# Mutating a minibinder against a bacterial PIN domain protein

The target is a putative nucleic acid-binding protein from bacteria that contains a PIN domain.

Target sequence: MRKEVLLDTDTLSLLMRKNPTVIQNITAYLEVYPCLYVSRITVFEVLNGLKAKGAEKQLERFREFLKENQIKEVTELSVELSSDAYAKLRKAGKHSGHDDLLIAGIALANNLVLVTNNTKDFENIEGLELENWSI

Starting binder sequence: QKSPQEQVEALLRQIRFLMIMFSDNPEIMKQLRELQKKVEARGAKLKKISEEAMGNFLKPAFPTLREILEKALQ

Predicted starting complex, target first:
């Protein structure tokens, strides 16, 4: 059964470039669920990339996308879950980027499946379910 | 989705998403707007139209949207 998802940065970047597989997966998801979720961290990262390359049409598309969907914020609970994951990774001699840890904490705090092309970046985070919508 | 109301809502969500993604494609936008208007008109009349008549409209509307998407992607 399909669960509710949090779309990560690389999935949104593919969407803004009109990746057909990502569009098809989102369209199918919206048959069942009323909107999409993205983290505030992903909003920041997508805006950074689009502004840096001057991609004005993609920026307009992204802003319209955000008006119709919901942004999940960093919260006290999500920070606790992010820092728990950080500590476990450090004890195992592994690392993850701070933005990835914050995104994972948001997904865990909201019981969301994280949709990412970079499952290796997240596969060591306990309890986090992953999907790849680019394949 | 099972109820006619839920199906109308699903179609409209999908249409709005695709209109955002293909706002720079006038031919696709024309097809999406035409379907959107039909779905909205039927949705506004849910209590006045039998469930059978609404189902007869909704059943082909999902494949129609799928065809529009396929054209938009290729």
């Amino acid at each position: 059964m399909r669960k509710e998802v949090l779309l990560d940065t690389d999935t949104l970047s593919l969407l803004m470039r009109k990746n057909p597989t990502v569009i098809q997966n989102i369209t199918a998801y919206l048959e069942v669920y009323p909107c999409l979720y993205v983290s505030r961290i992903t909003v920041f990262e997508v805006l950074n990339g689009l502004k840096a390359k001057g991609a004005e049409k993609q920026l307009e598309r992204f802003r319209e996308f955000l008006k119709e969907n919901q942004i999940k914020e960093v919260t006290e609970l999500s920070v606790e879950l992010s820092s728990d994951a950080y500590a476990k990774l450090r004890k195992a001699g592994k690392h993850s980027g701070h933005d990835d840890l914050l995104i994972a904490g948001i997904a865990l705090a909201n019981n969301l499946v994280l949709v990412t092309n970079n499952t290796k970046d997240f596969e060591n985070i306990e309890g986090l379910e992953l999907e790849n919508w680019s394949i | 989705q099972k109820s006619p109301q839920e199906q109308v809502e699903a179609l409209l969500r999908q249409i709005r998403f695709l209109m955002i993604m293909f706002s720079d494609n006038p031919e696709i936008m024309k097809q999406l707007r035409e379907l959107q208007k039909k779905v909205e008109a039927r949705g506004a009349k849910l209590k006045k139209i039998s469930e059978e008549a609404m189902g007869n409209f909704l059943k082909p509307a999902f494949p129609t949207l799928r065809e529009i998407l396929e054209k938009a992607l290729q």

All structures and binding changes described here are computed predictions, not laboratory measurements.

## Helix 1 and the loop that follows it

Variant 1, A10S/Q14E/F22W, ranks far worse than the starting design, which remains the parent. In the parent, binder A10 rests against target E31, and binder F22 against target I23. Binder Q14 lies across target T27, L30 and E31 and hydrogen bonds to the T27 backbone. The variant cannot be placed reliably, so its contacts are unknown, but a glutamate at position 14 plausibly repels target E31.

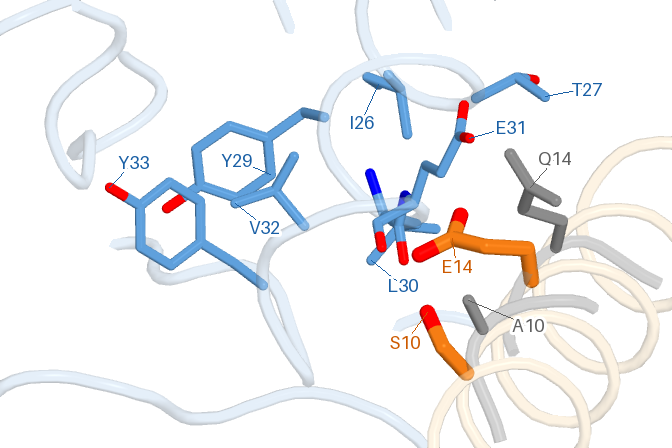
Q14E and A10S laid onto the parent's pose, with old side chains in gray, new ones in orange and target residues, including T27, L30 and E31, in blue. These views use one predicted model apiece and draw its polar contacts as dashes; only those that persist from model to model count as bonds in the text.

Variant 2 carries Q14R/F22Q/D24N/F62K, and its predicted affinity is much lower. No trustworthy bound arrangement emerges. The mutations remove the aromatic rings that meet target I23 and E31, along with the charge that lets binder D24 form salt bridges with target K18 and R61. Any of these losses could contribute, as could the long arginine at binder position 14.

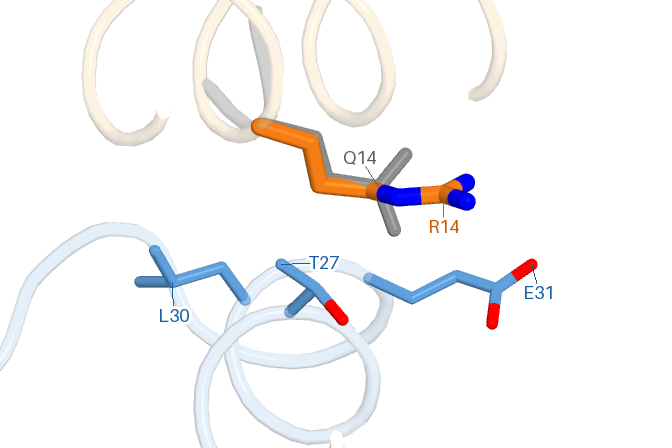
Q14R beside target T27, L30 and E31.

Variant 3, Q14I/D24E/E51K, ranks far better and becomes the parent. Binder I14 gives up the backbone hydrogen bond but still covers target T27, L30 and E31, while binder F17 and L18 gain contact with T27. A branched hydrocarbon may suit the threonine methyl group and neighboring leucine better than an amide does. Binder E24 keeps the salt bridge to target R61 and touches K57, without the bridge to K18. Binder position 51 makes no lasting target contact before or after. The separate effects of the mutations are unresolved.

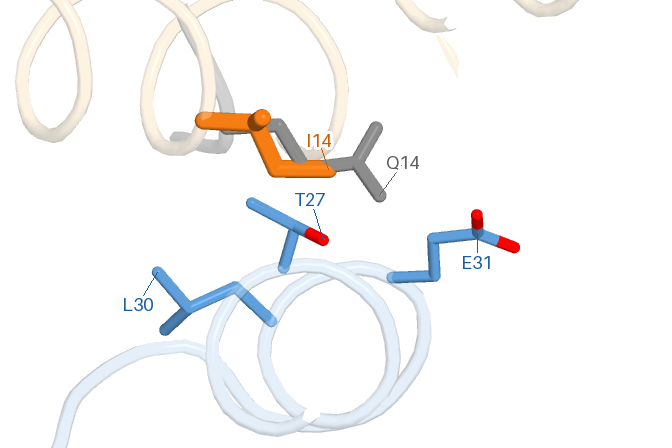
Q14I beside target T27, L30 and E31.

## Helix 3 and the N-terminal region

With E9D/F62K/R66Y, variant 4 is strongly disfavored by the calculation. Binder K62 trades ring contact with target E31 for a salt bridge, and binder Y66 newly touches target T27 and hydrogen bonds to E31. Binder position 9 stays out of the interface. On helix 1, however, F17 loses target F65 and L18 loses target T27. The new polar links may not repay that lost packing.

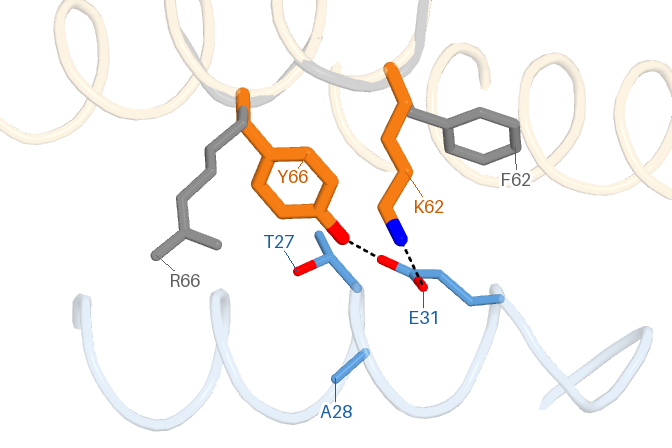
R66Y and F62K with target T27, A28 and E31.

Variant 5 introduces K2I/A10K/F22D, and computed binding goes down sharply. Binder I2 lacks the lysine's hydrogen bond to the target E31 backbone, and binder K10 touches E31 without forming a salt bridge. The parent's F22 lies against target K18 and I23, whereas D22 only grazes K18. Binder F62 also loses target E31, and binder L73 loses target P20. A short, charged aspartate is probably a poor substitute for a ring that covers nonpolar surface.

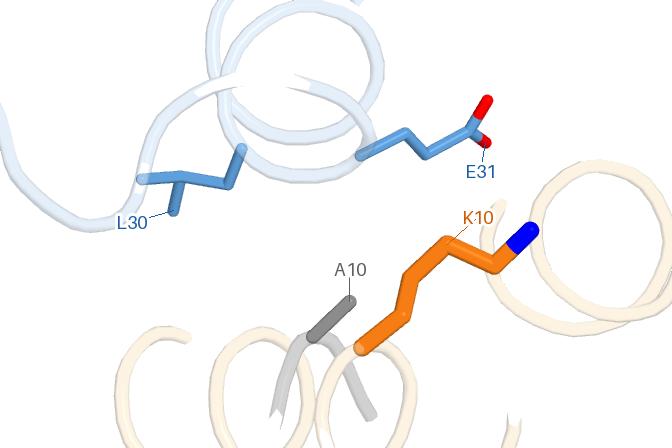
A10K next to target L30 and E31.

Variant 6, Q1S/K2P/R66Y/L69R, has higher predicted affinity and is carried forward as the parent. Where binder L69 only brushes target I23, Q24 and T27, the longer R69 lies along them and hydrogen bonds to T27. Binder Y66 meets target E31 with both packing and a hydrogen bond. Nearby, binder E70 gains a hydrogen bond to target Q24, and binder L73 reaches target I23. Neither S1 nor P2 holds a target contact, so the gain seems to come from helix 3. R66Y also appears in variant 4, so it does not ensure improvement.

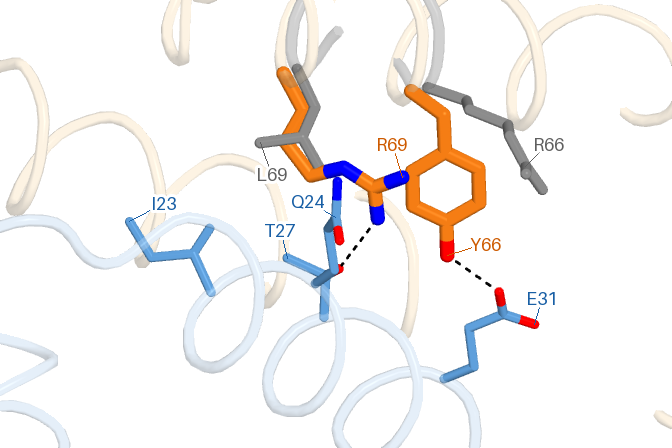
L69R and R66Y with target I23, Q24, T27 and E31.

## The helix 1 face and its flanks

Variant 7, R13E/I14F/F62H, is computed to be highly unfavorable. The parent's R13 hydrogen bonds to the target backbone at L30, E31 and Y33, a donor role that glutamate cannot fill. The binder adopts a different pose, with E13 against target E68, F14 among target L30, L36, F65, E68 and N69, and H62 out of steady contact. Losing the arginine and enlarging position 14 may both encourage the shift.

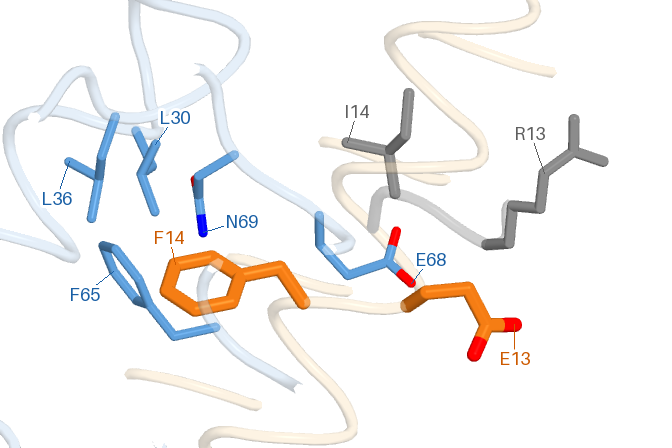
I14F and R13E, with the parent laid onto the new pose, near target L30, L36, F65, E68 and N69.

For variant 8, L18Y/F22I/E24L, predicted affinity is far lower. Binder Y18 hydrogen bonds to target T27, and binder I22 keeps contact with target I23 while making a backbone hydrogen bond with K18. In this parent, E24 forms a salt bridge with target K18, which leucine cannot preserve. Binder F17 also loses target I23 and T27, suggesting that the added hydrogen bonds come at the expense of central packing.

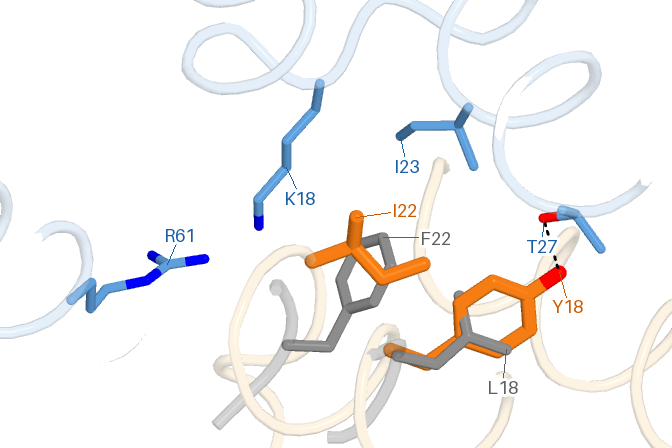
F22I and L18Y with target K18, I23, T27 and R61.

Variant 9 combines A10I/R16A/E70R/L73Y and ranks much worse. Binder I10 still touches target E31, but A16 loses the arginine's salt bridge to target E68. On helix 3, R70 drops the hydrogen bond to target Q24, and Y73 leaves the patch of target P20, I23 and Q24 that leucine covers. Binder F62 and Y66 also stop resting on target E31, so much of helix 3 appears to disengage.

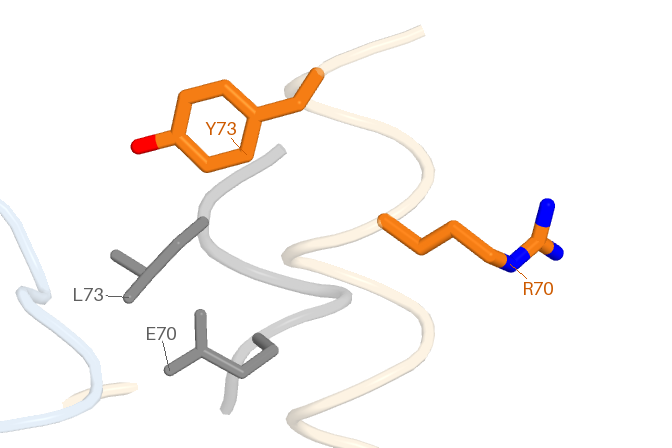
L73Y and E70R, with the parent laid onto the new pose and no target residue near enough to draw.

In variant 10, I14V/R16T/E24V, computed binding goes down substantially. Binder V14, one carbon smaller than isoleucine, keeps target T27 and L30 but no longer reaches E31. Binder T16 still touches target E68, and binder V24 skims target K18, but neither can form a salt bridge. Thinner packing and the loss of both charge pairs are plausible causes.

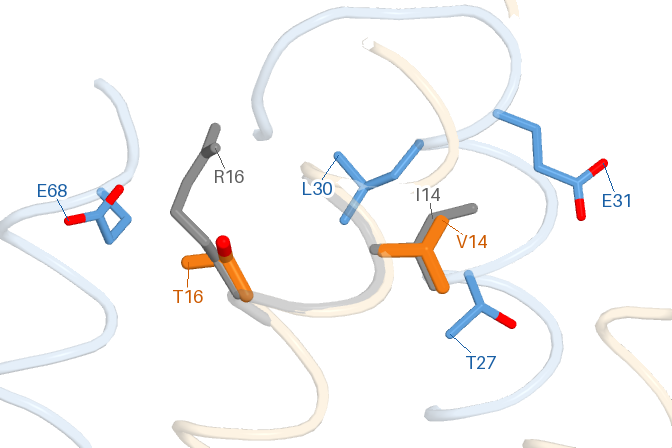
I14V and R16T with target T27, L30, E31 and E68.

Variant 11, R13V/F17L/F22V/F62H, is heavily disfavored by the calculation, which yields no dependable complex. The parent's F17 sits in a largely hydrophobic pocket formed by target L15, I23, I26, T27, L30 and F65, and leucine would probably fill it less completely. Valine at binder position 13 cannot supply the arginine's hydrogen bonds, and the phenylalanines at binder positions 22 and 62 are replaced too, so no single loss can be blamed.

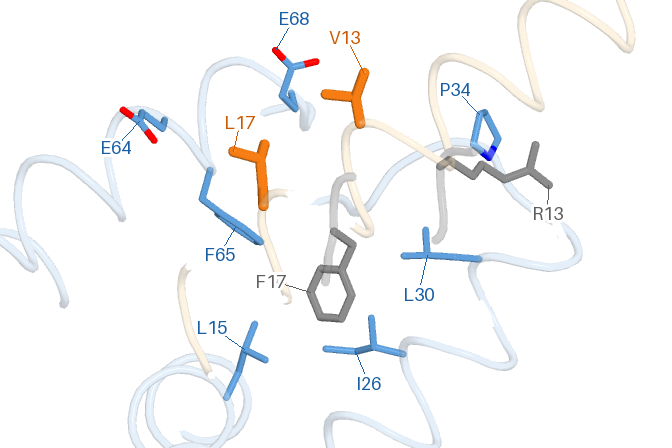
F17L and R13V among target residues including L15, I26, L30, P34 and F65.

Variant 12 carries A10L/F17Y/E24D and ranks far below the parent. Its placement on the target is uncertain. Tyrosine at binder position 17 would bring a hydroxyl into the hydrophobic pocket, which is costly without a hydrogen bond partner. Binder L10 also adds bulk beside target E31, and the shorter D24 may alter the pairing with target K18, although aspartate makes that salt bridge in the starting design.

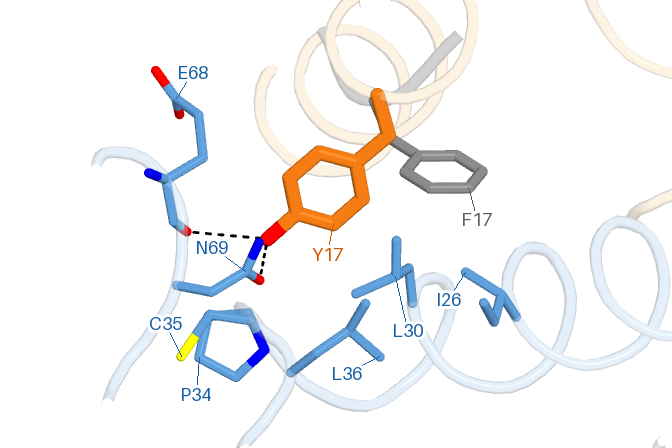
F17Y with target residues including I26, L30, L36 and E68.

With R13H/R16E/L73M, variant 13 has much lower predicted affinity, and its binding geometry is unresolved. Histidine is probably too short to reproduce the hydrogen bonds from binder R13 to the end of the target helix. R16E turns the binder's salt bridge with target E68 into a likely repulsion. Binder M73 remains hydrophobic and looks like the mildest change, though its effect is not isolated.

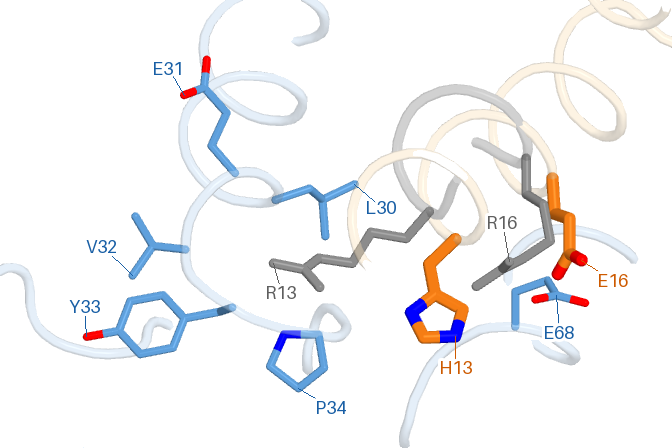
R13H and R16E laid onto the parent's pose, near target L30, E31, Y33, P34 and E68.

## The C-terminal ends of helices 3 and 1

Variant 14, A10K/R69Q/E70S, is computed to be strongly unfavorable. Binder Q69 keeps the hydrogen bond and contact with target T27 but lacks the arginine's reach across I23 and Q24. Binder S70 loses the hydrogen bond to target Q24, and binder K10 again touches target E31 without a salt bridge. This suggests that coverage of target I23 and Q24 matters beyond the bond to T27.

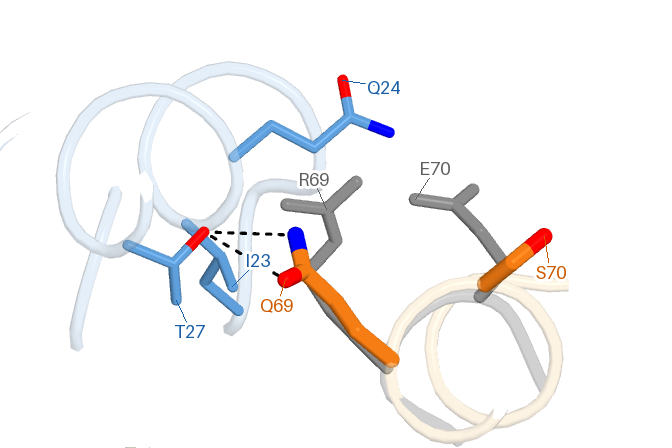
R69Q and E70S beside target I23, Q24 and T27.

Variant 15 introduces A10L/F62I/E70L/L73I, and computed binding goes down steeply. Binder I62 and L70 make no lasting target contact, while I73 keeps target P20 and I23 but loses Q24. Binder L10 meets target P34 instead of E31, and binder R13 exchanges its hydrogen bonds to the target backbone at L30, E31 and Y33 for one at P34. The larger residue at position 10 may displace the arginine, which sits one helical turn away.

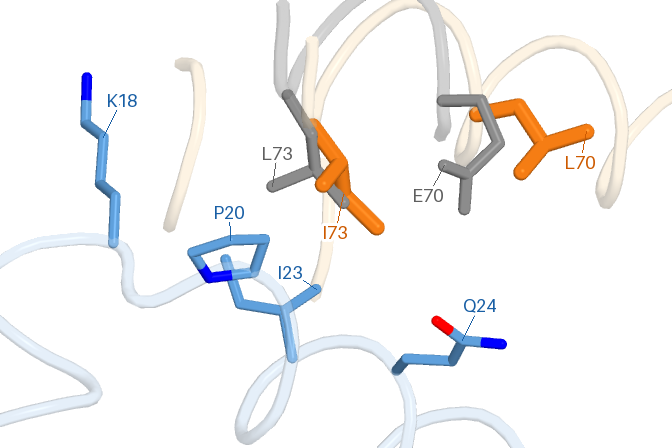
L73I and E70L with target K18, P20, I23 and Q24.

Variant 16, R16F/I20A/M21D/R69K, ranks far worse, and no convincing docked structure results. The parent's I20 nestles against target E64, F65 and E68, and its M21 against target L15 and R61. Alanine would shrink the first contact, and aspartate would put a charge beside target L15. Binder F16 cannot form the salt bridge to target E68, and K69 may not match the arginine's contacts, so several losses probably add up.

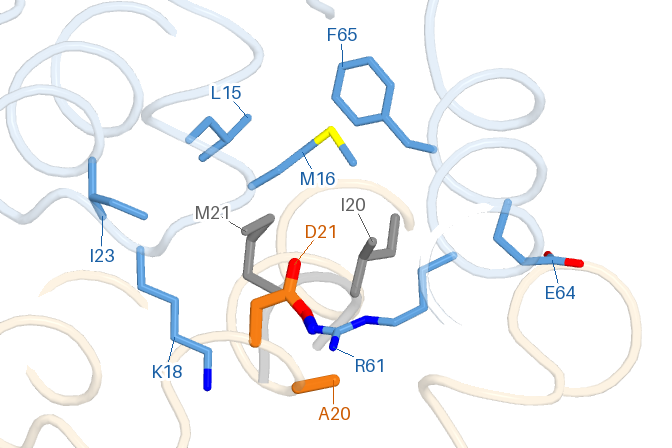
M21D and I20A among target residues including L15, R61, E64 and F65.

For variant 17, R16M/F22V/E24A, predicted affinity is much lower. The calculation does not settle on a reliable complex. The mutations remove the binder's charged partners for target E68 and K18 and shrink the side chain covering target K18 and I23. As in variant 10, the result is consistent with the hydrophobic center needing its flanking salt bridges.

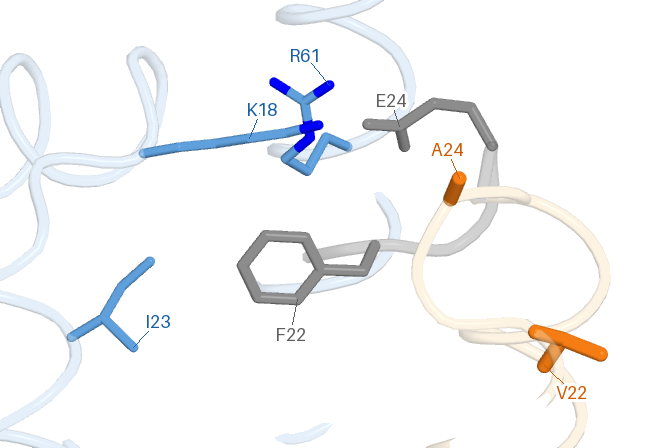
F22V and E24A laid onto the parent's pose, near target K18, I23 and R61.

## The whole interface

The best design overall is variant 6, which ranks far better than the start and differs from it by Q1S/K2P/Q14I/D24E/E51K/R66Y/L69R.

Final binder sequence: SPSPQEQVEALLRIIRFLMIMFSENPEIMKQLRELQKKVEARGAKLKKISKEAMGNFLKPAFPTLYEIREKALQ

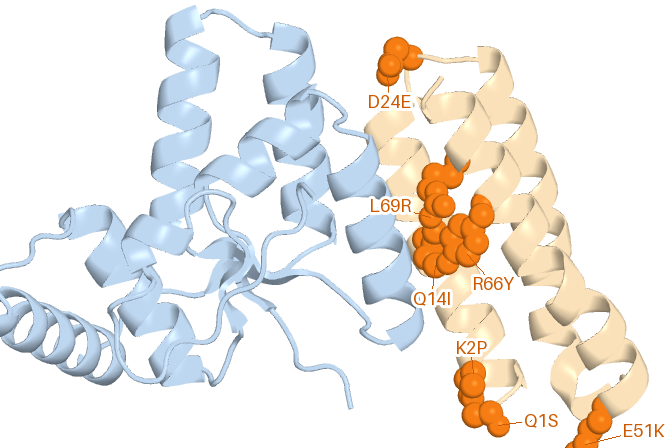
The final complex, with the target in pale blue, the binder in pale orange and side chains that differ from the start as orange spheres.

Because every variant combines mutations, preferences at single positions are inferences. The predictions favor a hydrophobic face on binder helix 1, centered on F17 in the pocket around target L15, I26, L30 and F65. They favor isoleucine at binder position 14, over target T27, L30 and E31, with binder L18, I20, M21 and F22 extending the nonpolar surface and a small alanine at position 10.

Around that face, the predictions favor charged side chains with specific partners: binder R13 for the target backbone at L30, E31 and Y33, binder R16 for target E68, and binder E24 for target K18 or R61. On helix 3, they favor aromatic F62 and Y66 against target E31, a long hydrogen bond donor in R69 along target I23, Q24 and T27, an acceptor in E70 for target Q24, and L73 against target P20, I23 and Q24.

The calculation disfavors variants that shrink the binder's central hydrophobic residues or make them polar, enlarge position 10, replace R13, or remove the charges at positions 16 and 24. It also argues against adding a hydrogen bond or salt bridge at the cost of packing around binder F17.